# Designing a minibinder against thioredoxin

This site on thioredoxin posed a mixed chemical problem. A tryptophan and several aliphatic side chains lay beside acidic residues, largely on loops whose backbone groups also needed partners. A binder had to cover the greasy surface without leaving polar groups buried and unpaired.

Target sequence: MTTTHSIPVVDDDHFTAEVLEAERPVLVDFTAAWCPPCRMMKPVLEELAAERDDLAIVQVDVEDSTITAARYGVLSMPTFILFRGGAPVTQLVGARPKRRLERELDAVL

Starting binder, 75 residues: SLSREQIRAIVRFRRAMYKLLRGTVRRVMAEGTGEERRDFLRHTRKFKRSLRRFARENGIEDEVREFIEAVERLP

Co-folded model of the target and the binder:
């Protein structure tokens, strides 16, 4: 299958509706375009999004959505926060291999 | 409007980002392709503008003056 699967970008104005009020758990990747470890994670997130239906995956660009990044205490990148029921349930700081990320998500899903 | 605590958190965040950006700039300018250098310079300009705007809109330009000056020295 050659279909491109892109990860939606959510900004400060849409974060409540798209993340906090979402029906499924949402994994949020707090990222910046100039951050090399963040860029390394994009194909990993695309694979997970293509493989799993039990969560949604979105990105928040911390330079464009500074209020959201500050609200959740993001001080390094990438930072992944899994939201469920309008609340953060786990926070993972730093790039990591796909298998490790999967194990960490499965532990709380 | 942002609370003082939120403003402090964003400043802390911006300082952490500057450190990462500075390290990356050095690497890109030394080892990057022309396209990578041009792309990265767009990011540094965006960072500079965003910091200046944030500082002005929240009335903290004097508080973060030395930080703004450091950021402006980026390529």

Each round tested one edit on the best design so far. All structures and binding effects were computational estimates, and none was checked by experiment.

## Round 1: E69→R

Binder E69, in helix 3, had no stable contact with the target. Reversing its charge was predicted to make little difference, so the start remained the best design so far. Arginine found no lasting partner either, suggesting that this position lay outside the interface.

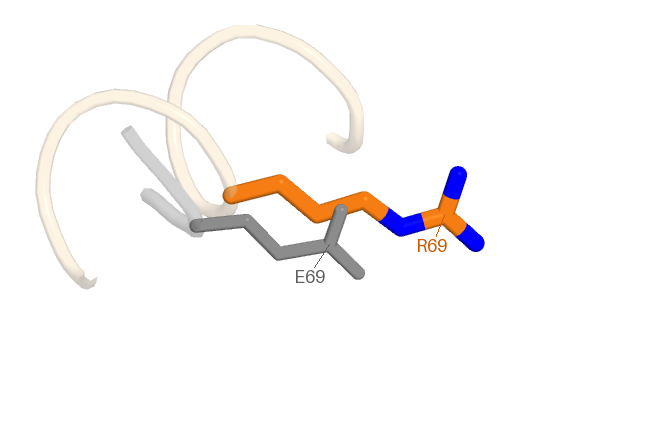
Binder edit E69→R, with the old side chain gray and the new one orange; target residues, blue in close-ups, were too distant to draw here. In every panel, a dashed line is a polar contact in that particular model; the discussion ignores those that don't recur across predictions.

## Round 2: T24→L

In helix 1, binder T24 rested against target P36. Leucine was computed to be about neutral and was not kept. It reached target W34 as well as P36, but the extra nonpolar contact apparently added little.

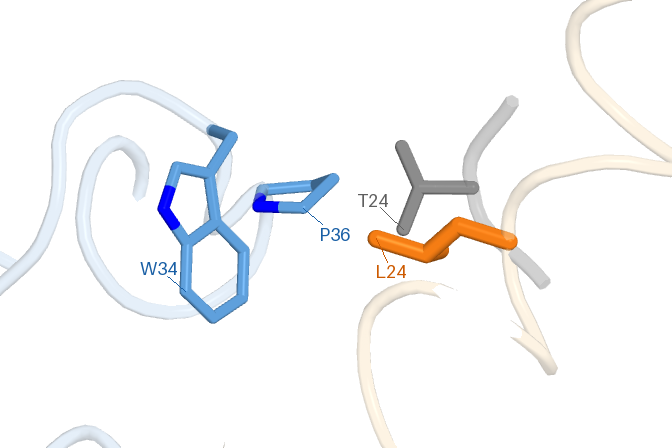
Binder edit T24→L beside target W34 and P36.

## Round 3: H43→N

Binder H43, in helix 2, lay against target A33 and W34. Substituting asparagine was expected to hurt, and histidine stayed. The variant could not be placed reliably on the target. Possibly a small amide could not replace the flat ring against the tryptophan.

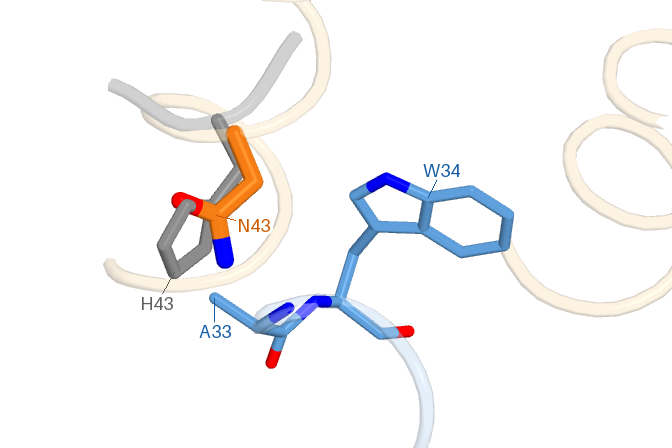
Binder edit H43→N with target A33 and W34.

## Round 4: A16→I

Binder A16, in helix 1, only grazed target L75. Isoleucine brought neither a predicted gain nor a clear loss, and was set aside. Its binding geometry was uncertain, so the tie was weak evidence that a larger side chain fitted.

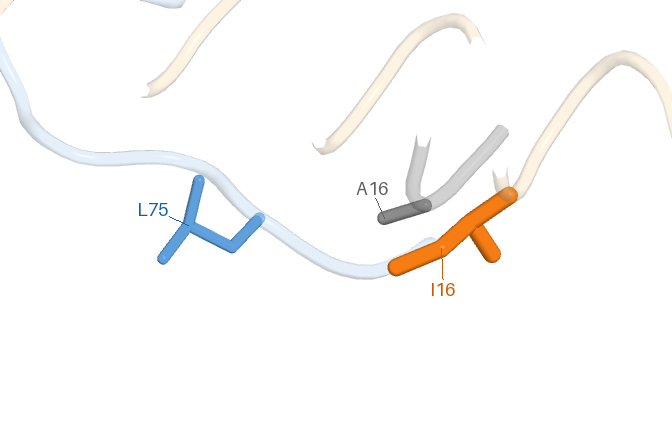
Binder edit A16→I near target L75.

## Round 5: T24→M

Methionine replaced binder T24, the helix 1 neighbor of target P36. Predicted binding was essentially unchanged, so threonine stayed. Like leucine, methionine touched target W34 and P36, while binder L2 lost its contact with target I67. Extra reach again seemed to offer no net benefit.

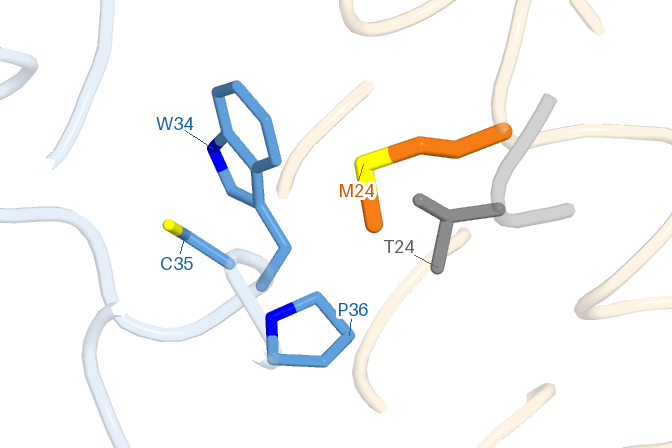
Binder edit T24→M with target W34, C35 and P36.

## Round 6: A9→F

Binder A9, in helix 1, made marginal contact with target A70. Phenylalanine was computed to be unfavorable and was dropped. No dependable bound arrangement emerged, but the ring may have been too bulky for a spot facing the target's helix.

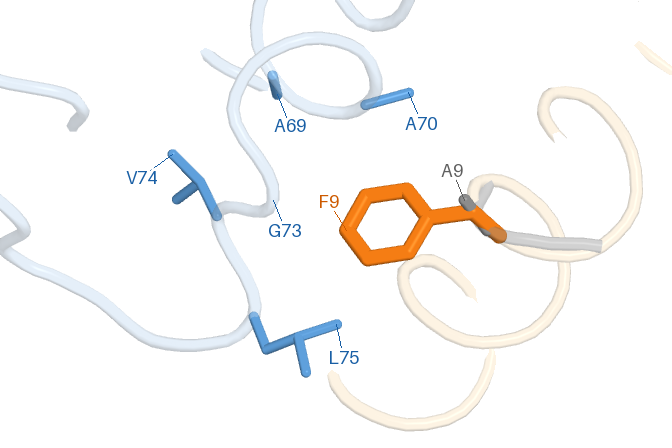
Binder edit A9→F with target A69, A70, G73, V74 and L75.

## Round 7: I10→S

Binder I10, in helix 1, sat against target T66 and A70. Changing it to serine gave a predicted loss, so isoleucine was retained. The new contacts were uncertain, though a short polar side chain would probably have covered less of that helical surface.

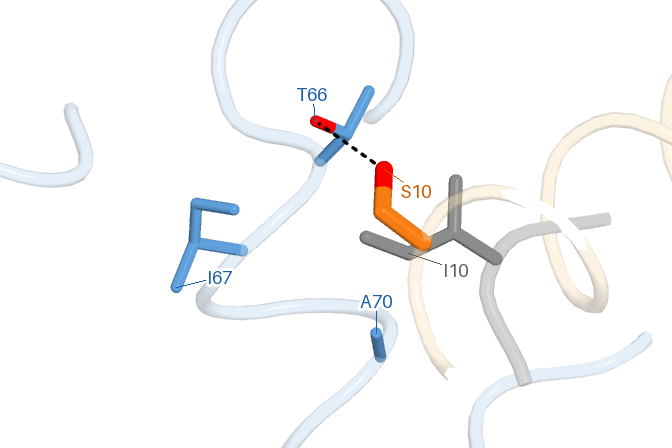
Binder edit I10→S with target T66, I67 and A70.

## Round 8: R14→Y

Binder R14, in helix 1, brushed target E63 and T66. The tyrosine variant was expected to be a weaker binder and was discarded. Its position on the target was unresolved. One plausible cost was trading a flexible positive charge for a rigid ring beside an acidic residue.

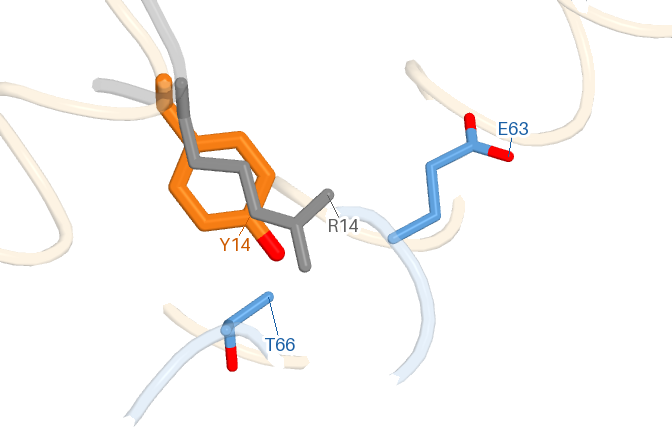
Binder edit R14→Y near target E63 and T66.

## Round 9: F13→H

Binder F13, in helix 1, nestled among target V62, V74 and L75. Histidine was expected to help, and this variant became the best design so far.

H13 contacted target V62, A69, A70 and V74, giving up L75 and forming a hydrogen bond to the V74 backbone. Binder L20 also gained contact with target S76. The smaller ring probably suited this spot because it could fill nonpolar space while satisfying a polar backbone group, which phenylalanine could not do.

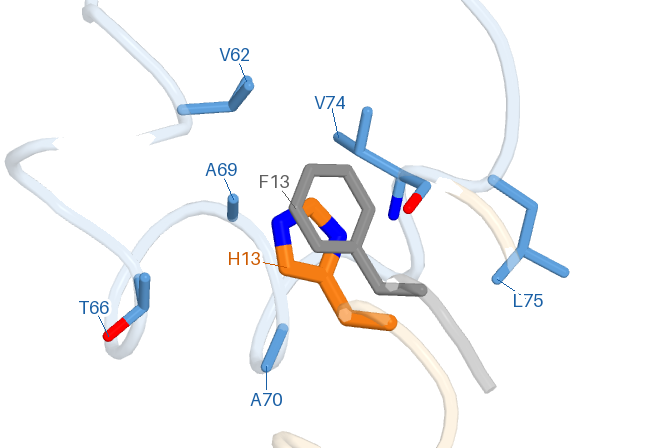
Binder edit F13→H among target V62, T66, A69, A70, V74 and L75.

## Round 10: A9→V

With H13 in place, binder A9 still only skimmed target A70 from helix 1. Valine produced a large predicted loss and was rejected. No trustworthy pose was available to inspect. Since phenylalanine had also fared poorly, the simplest inference was that this position had little room beyond a methyl group.

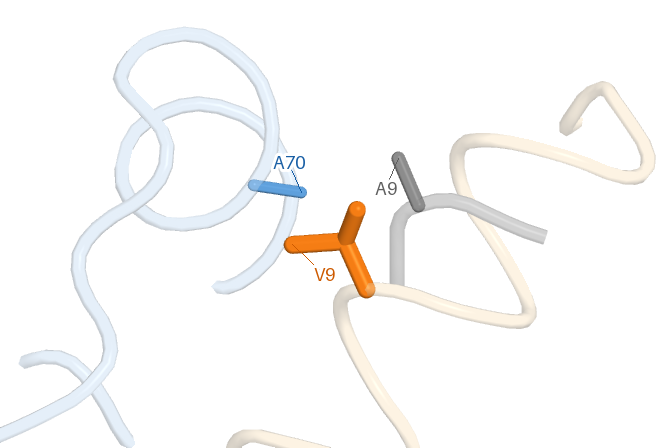
Binder edit A9→V beside target A70.

## Round 11: R12→M

In the best design so far, helix 1 residue R12 made only light contact with target L75. Methionine was computed to be strongly unfavorable, so arginine stayed. The modeled complex was uncertain, and the faint original contact did not explain so large an effect.

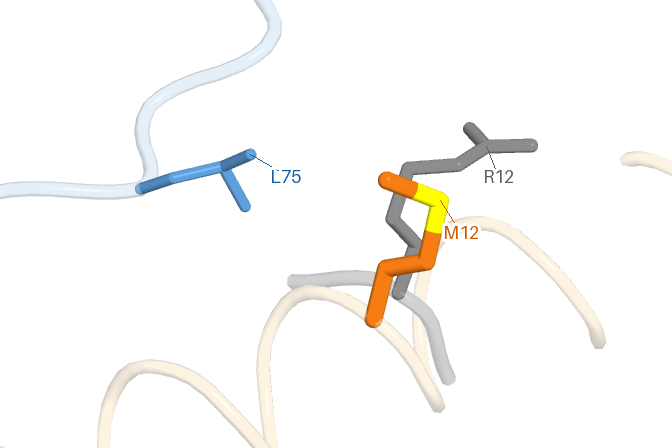
Binder edit R12→M beside target L75.

## Round 12: F40→I

Binder F40, in helix 2, leaned on target W34. Isoleucine gave a large predicted gain and joined H13 in the best design so far.

I40 touched the same tryptophan, so the contacts alone did not account for the improvement. A smaller aliphatic side chain might have let the binder's helices settle more comfortably around the indole ring, but that remained a guess.

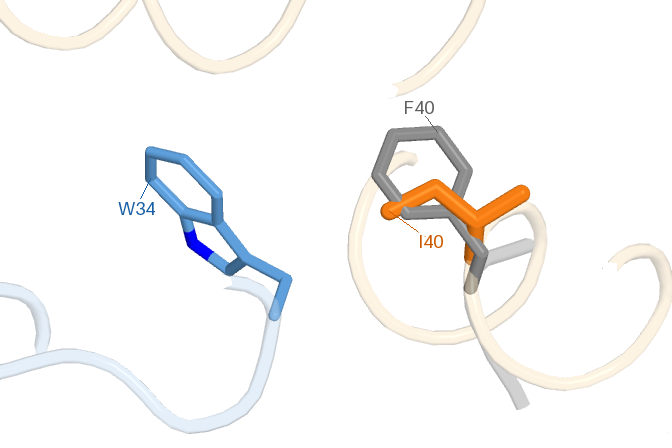
Binder edit F40→I beside target W34.

## Round 13: H43→L

Binder H43 now contacted target W34 from helix 2. With leucine there, the design was expected to be a much weaker binder and was not carried forward. It adopted a different pose, with L43 against target A70, G73 and L75. That shift suggested that histidine helped set the binder's orientation in a way that hydrophobicity alone could not.

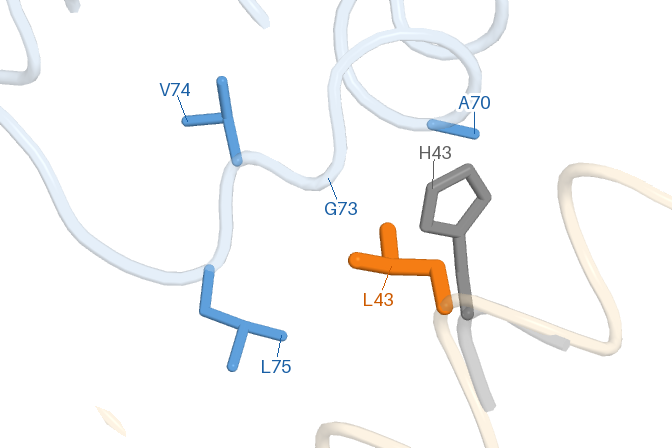
Binder edit H43→L with target A70, G73, V74 and L75, the earlier binder superimposed on the variant's pose.

## Round 14: H13→Y

Binder H13, in helix 1, touched target V62, A69, A70 and V74 and hydrogen-bonded to the V74 backbone. Tyrosine was expected to hurt considerably, so histidine was kept.

Y13 retained those neighbors and added target T66, but its hydrogen bond went to the V62 backbone instead. Binder I10 also lost contact with target A70. Histidine had now outperformed both larger rings, probably because its size and polar atoms matched this spot better.

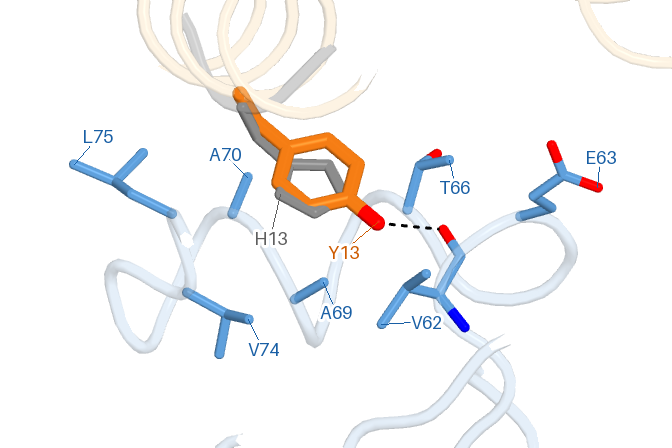
Binder edit H13→Y among target V62, T66, A69, A70 and V74.

## Round 15: H43→Y

Tyrosine replaced binder H43, which lay against target W34 in the helix 2 part of the interface. The result was a large predicted loss, and the edit was dropped. No reliable placement emerged. An amide, an aliphatic chain and a larger ring had all fallen short, suggesting a need for histidine's particular compact, polar ring.

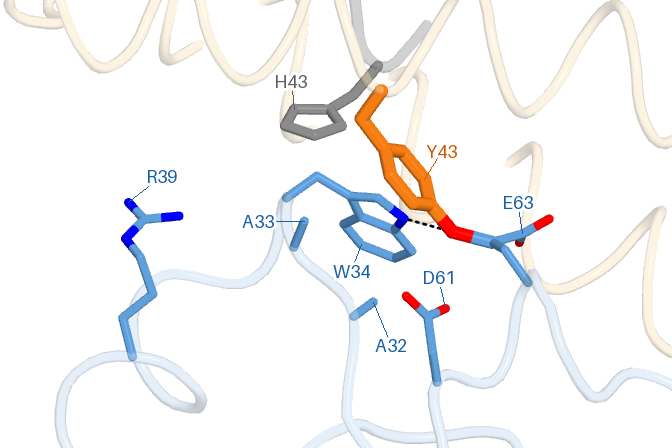
Binder edit H43→Y with target A32, A33, W34, R39, D61 and E63.

## Round 16: A16→Y

By this point, binder A16 in helix 1 sat directly against target L75. Tyrosine was computed to be highly unfavorable, and alanine stayed. The bound geometry was unclear. Given isoleucine's tie in the starting design, moderate bulk might have been tolerable where a long, rigid ring was not.

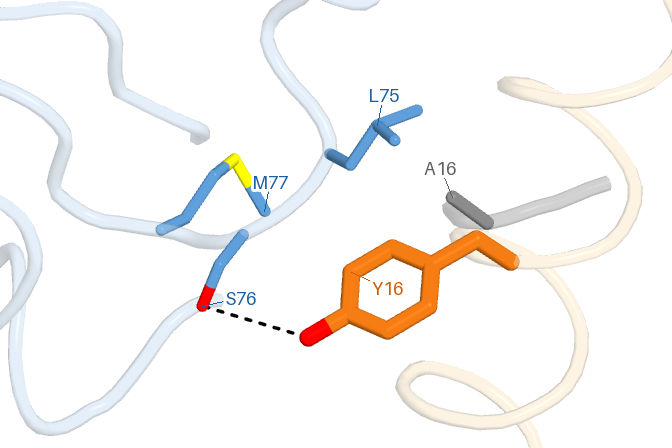
Binder edit A16→Y near target L75, S76 and M77.

## Round 17: S50→K

Binder S50, in helix 2, scarcely reached target E63. Lysine was computed to be favorable and was added to the best design so far.

K50 formed a hydrogen bond to the backbone of target E63 and a salt bridge with D64. Binder R14 also gained a hydrogen bond to the backbone of target V62 and a salt bridge with E63. Lysine's length and positive charge likely suited this acidic loop, and may have helped position the arginine too.

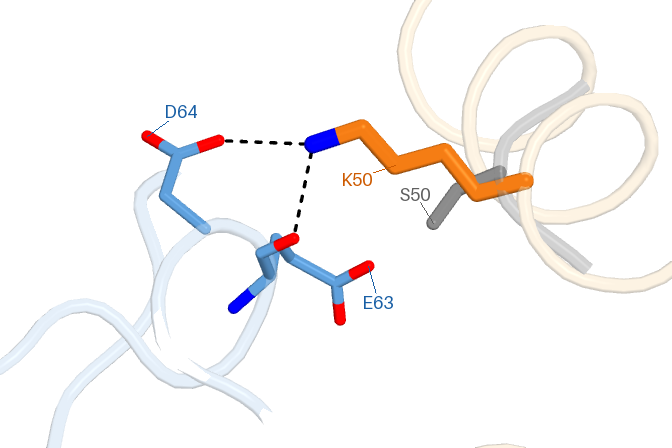
Binder edit S50→K with target E63 and D64.

## Round 18: T24→I

Binder T24 still met target P36 from helix 1. Isoleucine was expected to leave binding about the same and was not adopted. It touched target W34 and P36, while binder M17 gained contact with target W34 and binder F47 with target E63. As with leucine and methionine, added contact did not translate into a predicted gain.

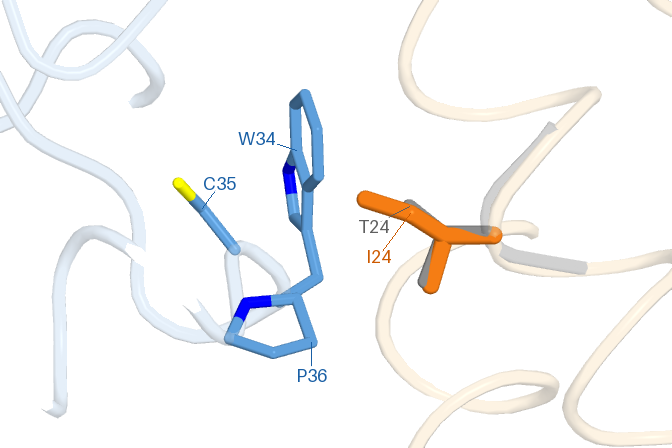
Binder edit T24→I with target W34, C35 and P36.

## The final design and what the predictions favored

The best design overall came from round 17 and carried F13→H, F40→I and S50→K. It was expected to be a much stronger binder than the start, and its interface was modeled with confidence.

Final sequence: SLSREQIRAIVRHRRAMYKLLRGTVRRVMAEGTGEERRDILRHTRKFKRKLRRFARENGIEDEVREFIEAVERLP

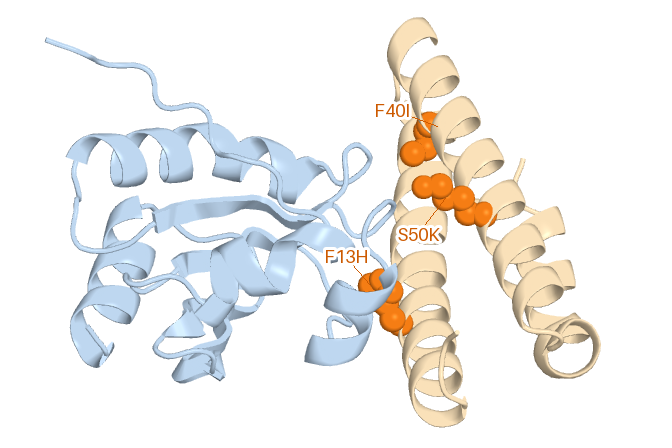
The final complex, with the target pale blue, the binder pale orange and the side chains that differ from the start as orange spheres.

The predictions favored a largely nonpolar face on binder helix 1. A9 and I10 met the target's helix around A70, with binder loop residue L2 beside target I67. Binder R12, A16 and M17 covered target L75, while binder L20 and L21 lay against target W34. Within that face, position 13 did best as histidine, paired with the backbone of target V74.

On binder helix 2, the models preferred histidine at 43, against target W34, and isoleucine over phenylalanine at 40. I40 was not among the final direct contacts, so its benefit may have been indirect. The target's acidic loop was best matched by long, positive side chains, with binder R14 pairing with target E63, and binder K46 and K50 with target D64.

The predictions argued against enlarging binder A9, putting tyrosine at 13, 14 or 16, shrinking I10 to serine, swapping R12 for methionine, or replacing H43. Larger hydrophobic residues at 24 and charge reversal at 69 made little difference. Overall, they favored compact side chains where the proteins came close, a well-placed polar ring against the target's backbone, and positive charge within reach of the acidic loop.